The target is a YahF/FdrA-like protein from Enterobacteriaceae.

Target sequence, possibly a single domain: MSIRIVVKKNTYFDSVSLMSISTRANKLDGVEQAFVAMATEMNKGVLKNLGLLTPELEEAKSGDLMIVIKGASEAANDQTLVAIEDLFTHKEQGGSMKRAMPRLPVRRSMFLTATWR

Starting nanobody, numbered sequentially along the chain: QVQLVESGGGSVQPGESLRLSCQASGRLSSNAIFAWYRQAPGKQRELVARIYGDGGREYGDSAWGRFTISRDNTRNTVYLQMTSLNVEDTAVYYCNGQQRSGRNADYGEEYWGRGTQVTVSS

In silico complex, binder last:
Amino acid sequence: MSIRIVVKKNTYFDSVSLMSISTRANKLDGVEQAFVAMATEMNKGVLKNLGLLTPELEEAKSGDLMIVIKGASEAANDQTLVAIEDLFTHKEQGGSMKRAMPRLPVRRSMFLTATWR
Amino acid sequence: QVQLVESGGGSVQPGESLRLSCQASGRLSSNAIFAWYRQAPGKQRELVARIYGDGGREYGDSAWGRFTISRDNTRNTVYLQMTSLNVEDTAVYYCNGQQRSGRNADYGEEYWGRGTQVTVSS
């Protein structure tokens, strides 16, 4: 069991899209809990009630995207993060983003799992 | 060619805090992955926390909510802030550094520190 935390700065998705992504992520193999949301005070409150709020998440600005995954292993969390990033790419193509996500260099080829673009 | 030296270990009472430091020497890229592992007597070594090159973090179940990993690139140092310590946290804590070999998933060279003892007892 381990918990993965990623905060994407200045990255906006609407709440309906993020709720859909969170619901789909929670059904993936090796996921105990997944939470994908903007870093609003309301959403931080939800994380606190789930026991998933940390100092680094508390420091996130409301325009930042939070990804929190409690999964079976580090490897499972890697796979879940890739799946979440793929869902962002699908939503980006099918909807508008208020602000472009920070371009992470390519999928896994330079860093961790790349953003969906 | 890279050396990792831990410091900040010691003896504390339950409920207290410690901050471990890991000073890296030599040439590690800014996208290197750093981690803290620990090993208690009679147990296998386990992940405590990891920090990825893009700032993402991973926490082991035993560290969740109590420990925070951070990185200071200007000092080439990685920290583990430990709070609310309990006797089960007694272990040798090892710093780990992992160089990337061009892709996120690929192994690069891996480096280990000698470890620092943390003892929690009343």

All structures and binding effects described here were computed, not measured.

## Round 1: Arg57Thr and Arg103Gly

The binder's Arg57, in CDR2, made a backbone hydrogen bond with target Ile5 and lay against target Glu56, forming a salt bridge. Its Arg103, in CDR3, had no lasting contact.

Predicted affinity fell sharply, and the variant could not be placed reliably on the target. Threonine is short and neutral, so losing the salt bridge is a plausible cause, though Arg103Gly may have contributed.

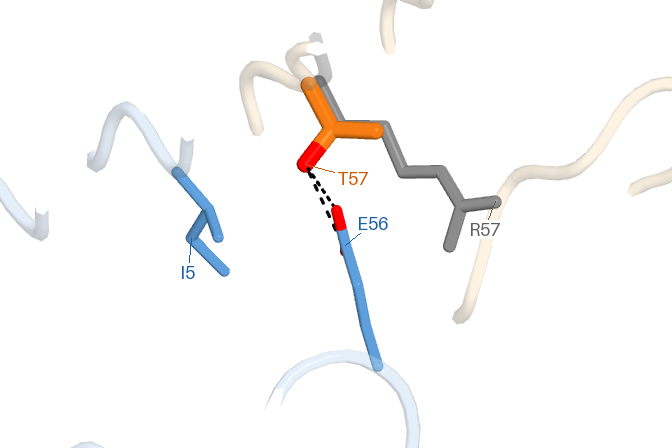
Arg57Thr near target Ile5 and Glu56, with the old side chain gray, the new one orange and target residues blue. In every panel, a dashed line is a polar contact in that particular model; the description keeps to bonds found in a majority of the models.

## Round 2: Asn31Gly and Tyr59Asp

The starting design's Asn31, in CDR1, made no consistent contact. Its Tyr59, in CDR2, paired backbones with target Ile3, rested on Ile5 and hydrogen-bonded to Glu56.

The result was a large predicted loss, with no dependable binding geometry. Aspartate probably suits this site poorly, since it removes the ring from Ile5 and brings negative charge toward Glu56.

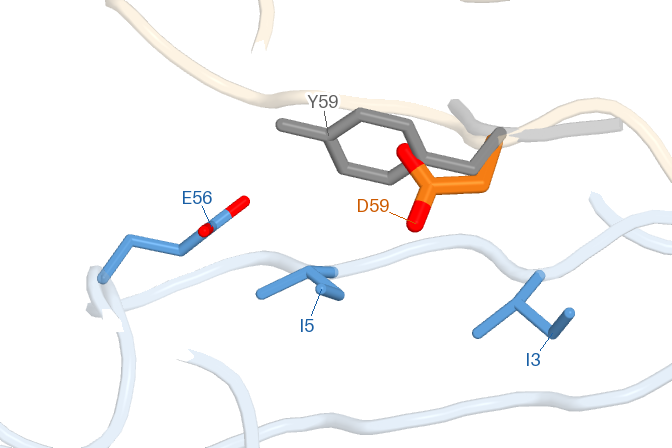
Tyr59Asp overlaid on the earlier pose, with target Ile3, Ile5 and Glu56.

## Round 3: Leu28Ile and Arg57Thr

This round combined a conservative change at the binder's Leu28, a CDR1 residue without regular contact, with replacement of the arginine that engaged target Ile5 and Glu56.

Predicted affinity dropped steeply, and the model settled on no clear complex. A similar result with a different companion mutation strengthened the suspicion against Thr57.

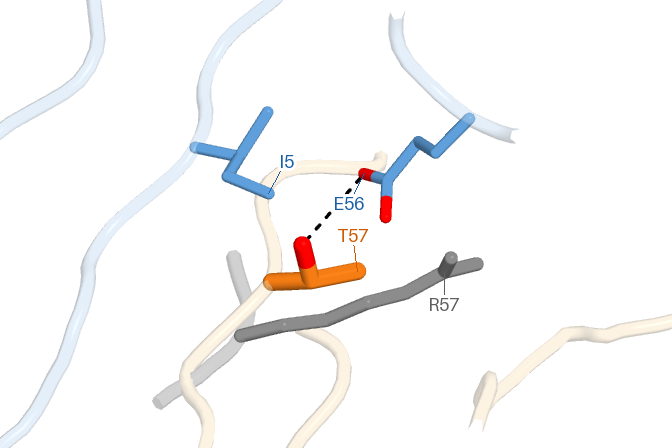
Arg57Thr beside target Ile5 and Glu56.

## Round 4: Arg57Tyr and Glu58Leu

Two CDR2 neighbors changed together. Arg57 bridged to target Glu56, while the binder's Glu58 formed a salt bridge with target Arg4, hydrogen-bonded to Ser2 and Asn77, and lay against Ser2, Arg4 and Glu74.

A large predicted loss followed, and the binder's placement became uncertain. Neither new side chain is charged, so the pair presumably gave up both salt bridges, and leucine cannot supply glutamate's hydrogen bonds.

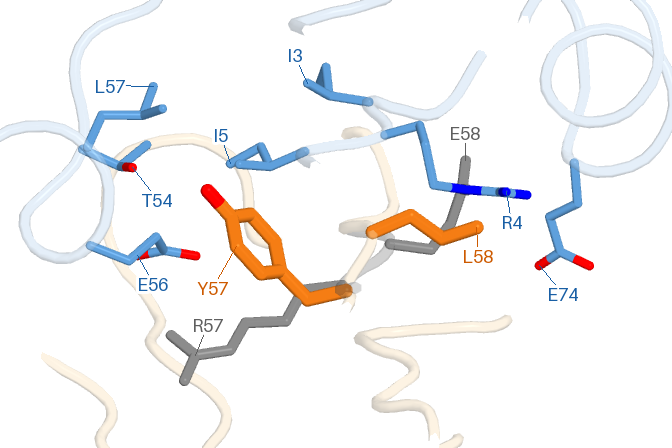
Arg57Tyr and Glu58Leu overlaid on the earlier pose, with target Ile3, Arg4, Ile5, Glu56 and Glu74 among the residues drawn.

## Round 5: Arg57Thr and Gly102Arg

Threonine again replaced the binder's partner for target Glu56, while arginine was added in CDR3 at Gly102, which had no stable contact.

Predicted affinity fell far below that of the starting design, leaving no trustworthy pose. The net charge was unchanged, which suggests that the location of the positive charge matters more than the total.

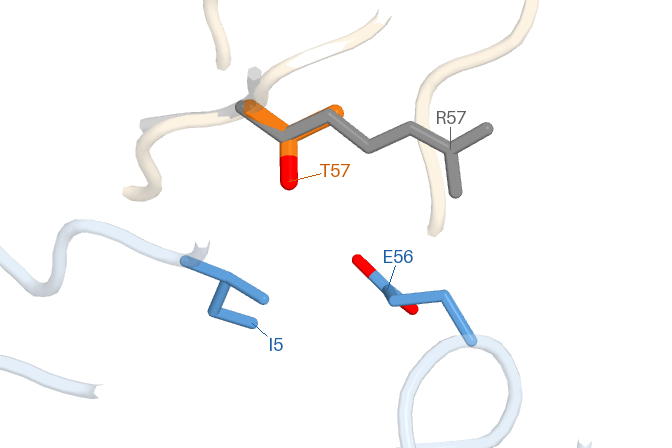
Arg57Thr overlaid on the earlier pose, next to target Ile5 and Glu56.

## Round 6: Asp54Asn and Arg57Lys

The binder's Asp54, in CDR2, had no persistent contact. At position 57, facing target Glu56, one positive side chain replaced another.

This produced a clear predicted loss, though milder than the earlier ones. Lys57 retained the backbone bond to Ile5 and the packing and salt bridge with Glu56, while Asn54 remained unengaged. The binder shifted, and its Asp61 lost a backbone hydrogen bond with target Met1. Positive charge may be enough to preserve the local contacts, but either mutation could explain the decline.

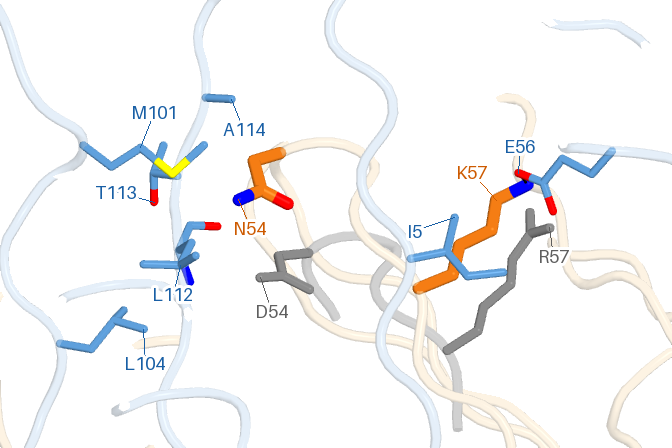
Arg57Lys and Asp54Asn, with target residues including Ile5, Glu56 and Leu112.

## Round 7: Tyr52Ile and Tyr59Lys

Both of these CDR2 tyrosines contacted the target. Tyr52 hydrogen-bonded to target Arg4 and leaned on Arg4 and Leu112, and Tyr59 engaged Ile3, Ile5 and Glu56.

Predicted affinity fell heavily, and no convincing complex emerged. Isoleucine has no hydrogen-bonding group for Arg4. Lysine might complement Glu56, but is probably a poor substitute for a flat ring against Ile5.

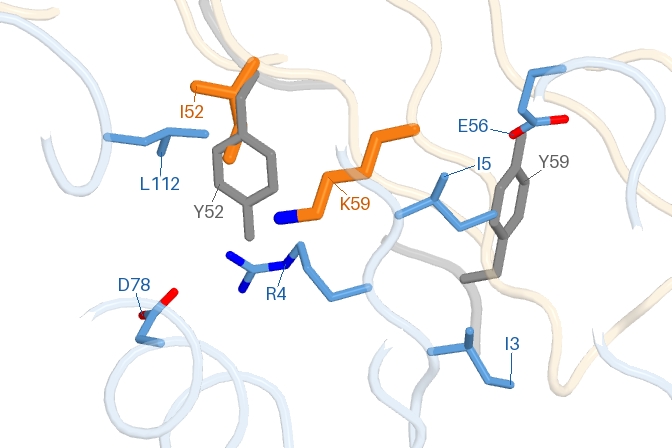
Tyr52Ile and Tyr59Lys overlaid on the earlier pose, with target residues including Ile3, Arg4, Ile5, Glu56 and Leu112.

## Round 8: Arg50Ile and Tyr59Leu

Aliphatic residues replaced the binder's Arg50, the CDR2 salt-bridge partner of target Glu74, and Tyr59, which spanned target Ile5 and Glu56.

The predicted loss was large, and the binding orientation was unresolved. Leucine keeps some hydrophobic character but cannot hydrogen-bond to Glu56, and isoleucine offers Glu74 no countercharge. Either deficit could have been responsible.

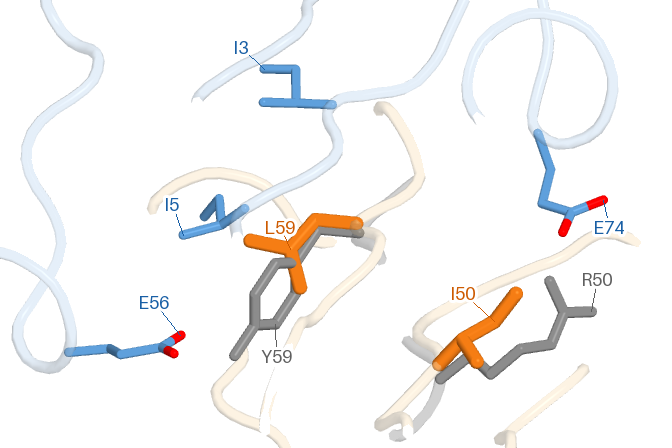
Arg50Ile and Tyr59Leu with target Ile3, Ile5, Glu56 and Glu74.

## Round 9: Arg57Trp and Tyr59Gly

These binder positions both reached target Glu56, and their backbones bonded to Ile5 and Ile3 respectively, like adjacent strands in a sheet.

Predicted affinity declined sharply, with no reliable fit to the target. Tryptophan lacks arginine's charge, while glycine removes the side chain and tends to destabilize strands, so the pairing itself may have weakened.

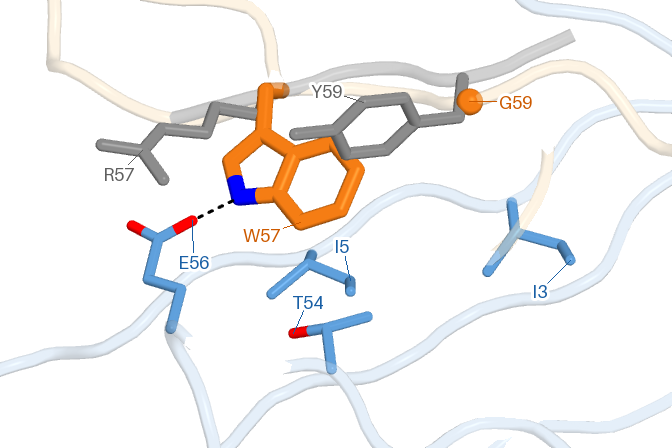
Arg57Trp and Tyr59Gly near target Ile3, Ile5, Thr54 and Glu56.

## Round 10: Tyr59Asp and Arg100Leu

Aspartate again replaced the tyrosine touching target Ile3, Ile5 and Glu56. The binder's Arg100, in CDR3, had no sustained contact in the starting design.

This variant showed a large predicted loss and no well-defined pose. Aspartate, lysine, leucine and glycine at position 59 had now all accompanied large losses, suggesting that the site favors tyrosine's combination of ring and hydroxyl.

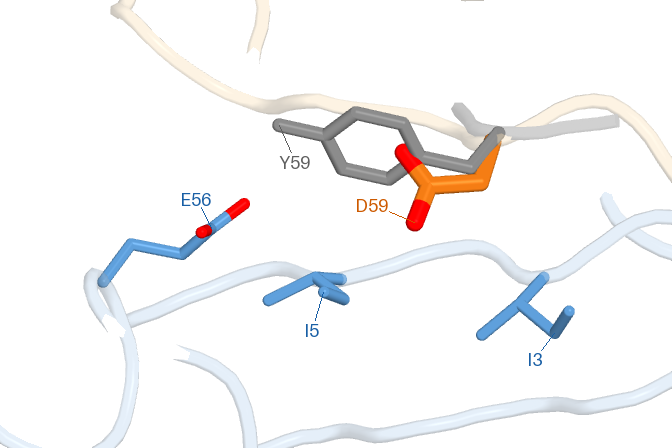
Tyr59Asp overlaid on the earlier pose, facing target Ile3, Ile5 and Glu56.

## Round 11: Ile33Ser and Ala105Pro

Neither the binder's Ile33, in CDR1, nor its Ala105, in CDR3, touched the target consistently. One became smaller and polar, the other more constrained.

Predicted affinity rose substantially, making this the best design so far, and both mutations were carried forward. Neither new residue formed a lasting contact, but the binder repositioned. Its Arg50 now lay against target Glu74 and its Tyr52 hydrogen-bonded to the same residue, while Leu47 left Glu74 and Asp61 lost its backbone bond with target Met1. The benefit was probably indirect, perhaps through loop shape or proline's rigidity, and cannot be assigned to either mutation alone.

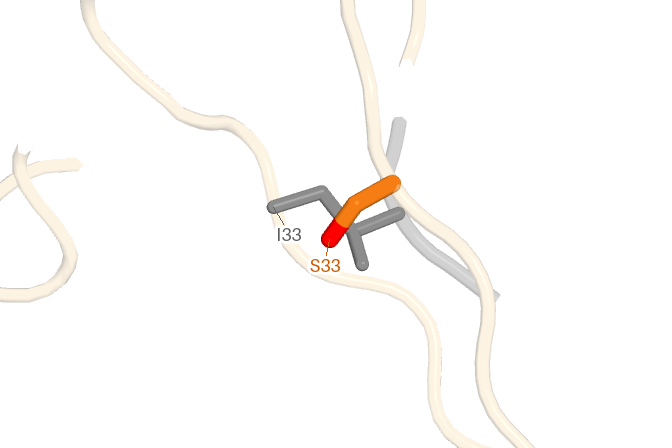
Ile33Ser, with no target residue near enough to be drawn.

## Round 12: Gly56His and Glu58Thr

In the round 11 design, the binder's Gly56, in CDR2, only grazed target Ile5 and Val6. Glu58 held its salt bridge to Arg4 and its hydrogen bonds to Ser2 and Asn77.

Predicted affinity fell sharply against the best design so far, and the pose became unreliable. Threonine, like leucine earlier, cannot balance Arg4's charge, and histidine may have crowded the target's strand.

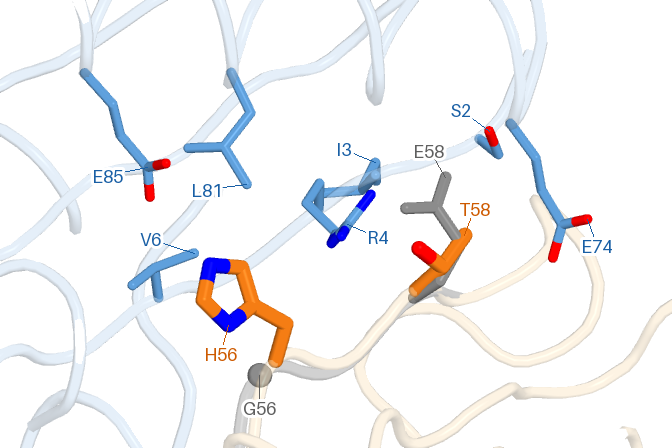
Gly56His and Glu58Thr, with target residues including Ser2, Arg4, Val6 and Glu74.

## Round 13: Tyr52Asp and Gly56Ser

Again on the round 11 design, Tyr52 rested on target Arg4 and hydrogen-bonded to Arg4 and Glu74. Gly56 lightly brushed Ile5 and Val6.

The pair gave a clear predicted loss. Ser56 kept that light contact, but Asp52 gave up tyrosine's partners and formed a salt bridge with the target's Arg103. As the binder moved, its Leu47 regained contact with Glu74 and its Arg50 stopped resting against that residue. The new bridge apparently did not make up for the lost ring, although serine may also have carried a cost.

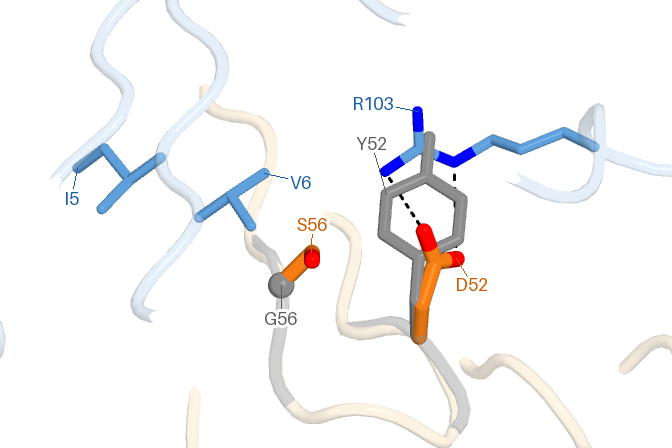
Tyr52Asp and Gly56Ser with target Ile5, Val6 and Arg103, the earlier binder overlaid on the new pose.

## Round 14: Ala32Val and Tyr52His

The round 11 design's Ala32, in CDR1, had no regular contact and became bulkier. Tyr52, which engaged target Arg4 and Glu74, received a smaller ring.

A clear predicted gain made this the best design so far, and both mutations were kept. His52 still lay against Arg4 and hydrogen-bonded to it, but no longer bonded to Glu74. The binder's framework engaged Glu74 instead, through a hydrogen bond from Tyr37 and packing by Leu47. Its Asp54 also came near target Glu85, a potentially repulsive pairing.

Unlike isoleucine or aspartate, histidine retains a polar ring, which may be what Arg4 favors. Val32 made no lasting contact but could have helped indirectly.

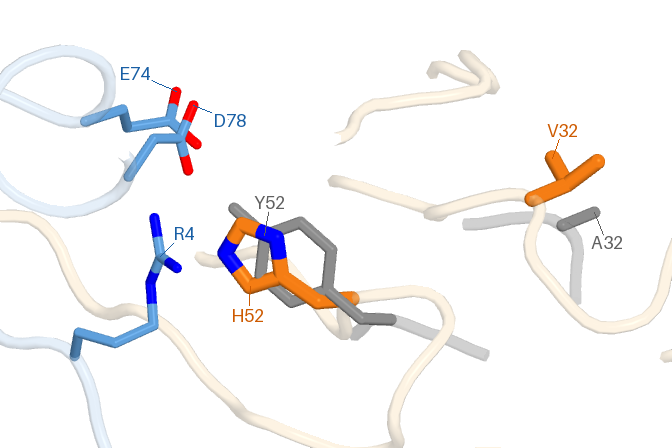
Tyr52His and Ala32Val, with target Arg4, Glu74 and Asp78.

## Round 15: Arg50His and Gly102Asn

In the round 14 design, Arg50 lay against target Glu74 and formed a salt bridge with it. Gly102 skimmed Asp78, Gln79 and Val82 on the same target helix.

Predicted affinity fell steeply. His50 kept only a hydrogen bond to Glu74, and Asn102 had no consistent contact. The binder shifted, and its Arg100 lost a salt bridge with target Asp78. Its Glu110 met target Val106, and its Asp54 and Glu58 moved away from target Glu85 and Asp78 respectively. The lost salt bridges probably outweighed that relief from repulsion. Histidine, like isoleucine, lacks arginine's reach and dependable charge.

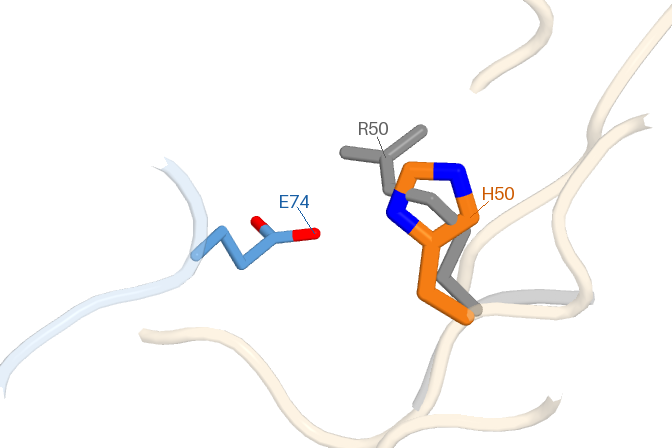
Arg50His at target Glu74, with the earlier binder overlaid on the new pose.

## Round 16: Gly56Lys and Tyr107Trp

Also on the round 14 design, Gly56 sat at the edge of target Ile5 and Val6, and Tyr107, in CDR3, hydrogen-bonded to target Asp78.

The outcome was a large predicted loss, without a credible pose. Tryptophan lacks the hydroxyl that likely served Asp78. Histidine, serine and lysine at position 56 all accompanied losses, hinting at limited space or a backbone shape that suits glycine.

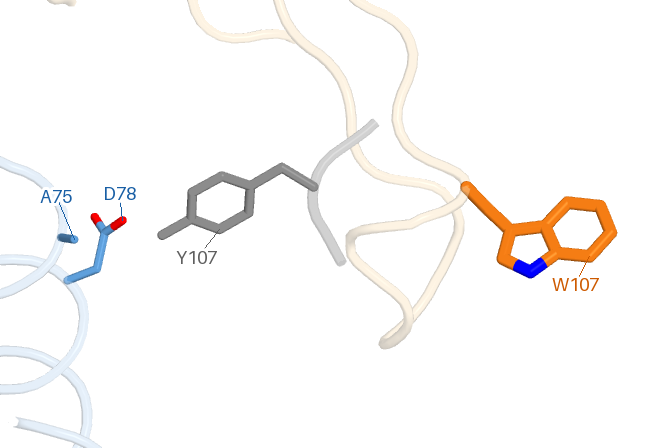
Tyr107Trp overlaid on the earlier pose, beside target Ala75 and Asp78.

## What the predictions favor

The best design overall came from round 14 and carried Ala32Val, Ile33Ser, Tyr52His and Ala105Pro. Its predicted affinity was far above the start, and its interface was modelled with confidence.

Final sequence: QVQLVESGGGSVQPGESLRLSCQASGRLSSNVSFAWYRQAPGKQRELVARIHGDGGREYGDSAWGRFTISRDNTRNTVYLQMTSLNVEDTAVYYCNGQQRSGRNPDYGEEYWGRGTQVTVSS

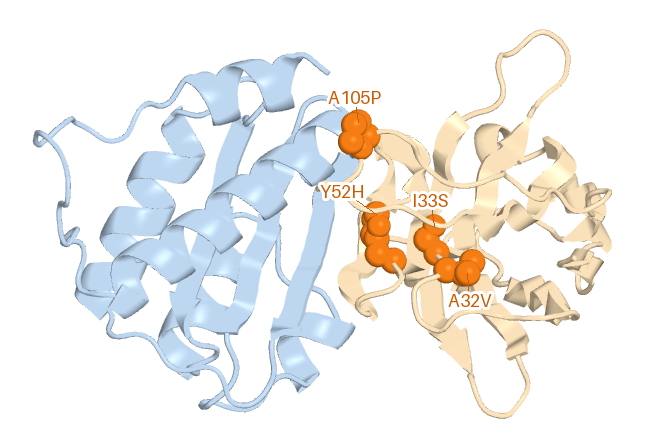
The final complex, with the target pale blue, the binder pale orange and the mutated side chains as orange spheres.

The predictions favor a CDR2 that pairs its backbone with the target's strand at Ile3 and Ile5. Along it, they favor binder Arg57 for target Glu56, Glu58 for Arg4, Ser2 and Asn77, and Tyr59 for Ile5 and Glu56. A polar ring at position 52 suits Arg4. Framework Trp64, never varied, covered target Ile3, Ile5, Leu52 and Thr54.

The target's acidic helix appears to want positive charges and hydrogen-bond donors. Binder Arg50, supported by Tyr37 and Leu47, served Glu74. In CDR3, Arg100 and Tyr107 met Asp78, and Arg103 lay against Val82 and bridged to Asp86.

Because mutations always came in pairs, individual preferences remain inferences. The predictions argue against removing the charge at binder positions 50, 57 or 58, replacing Tyr59, or enlarging Gly56. They favor keeping those residues together with Val32, Ser33, His52 and Pro105.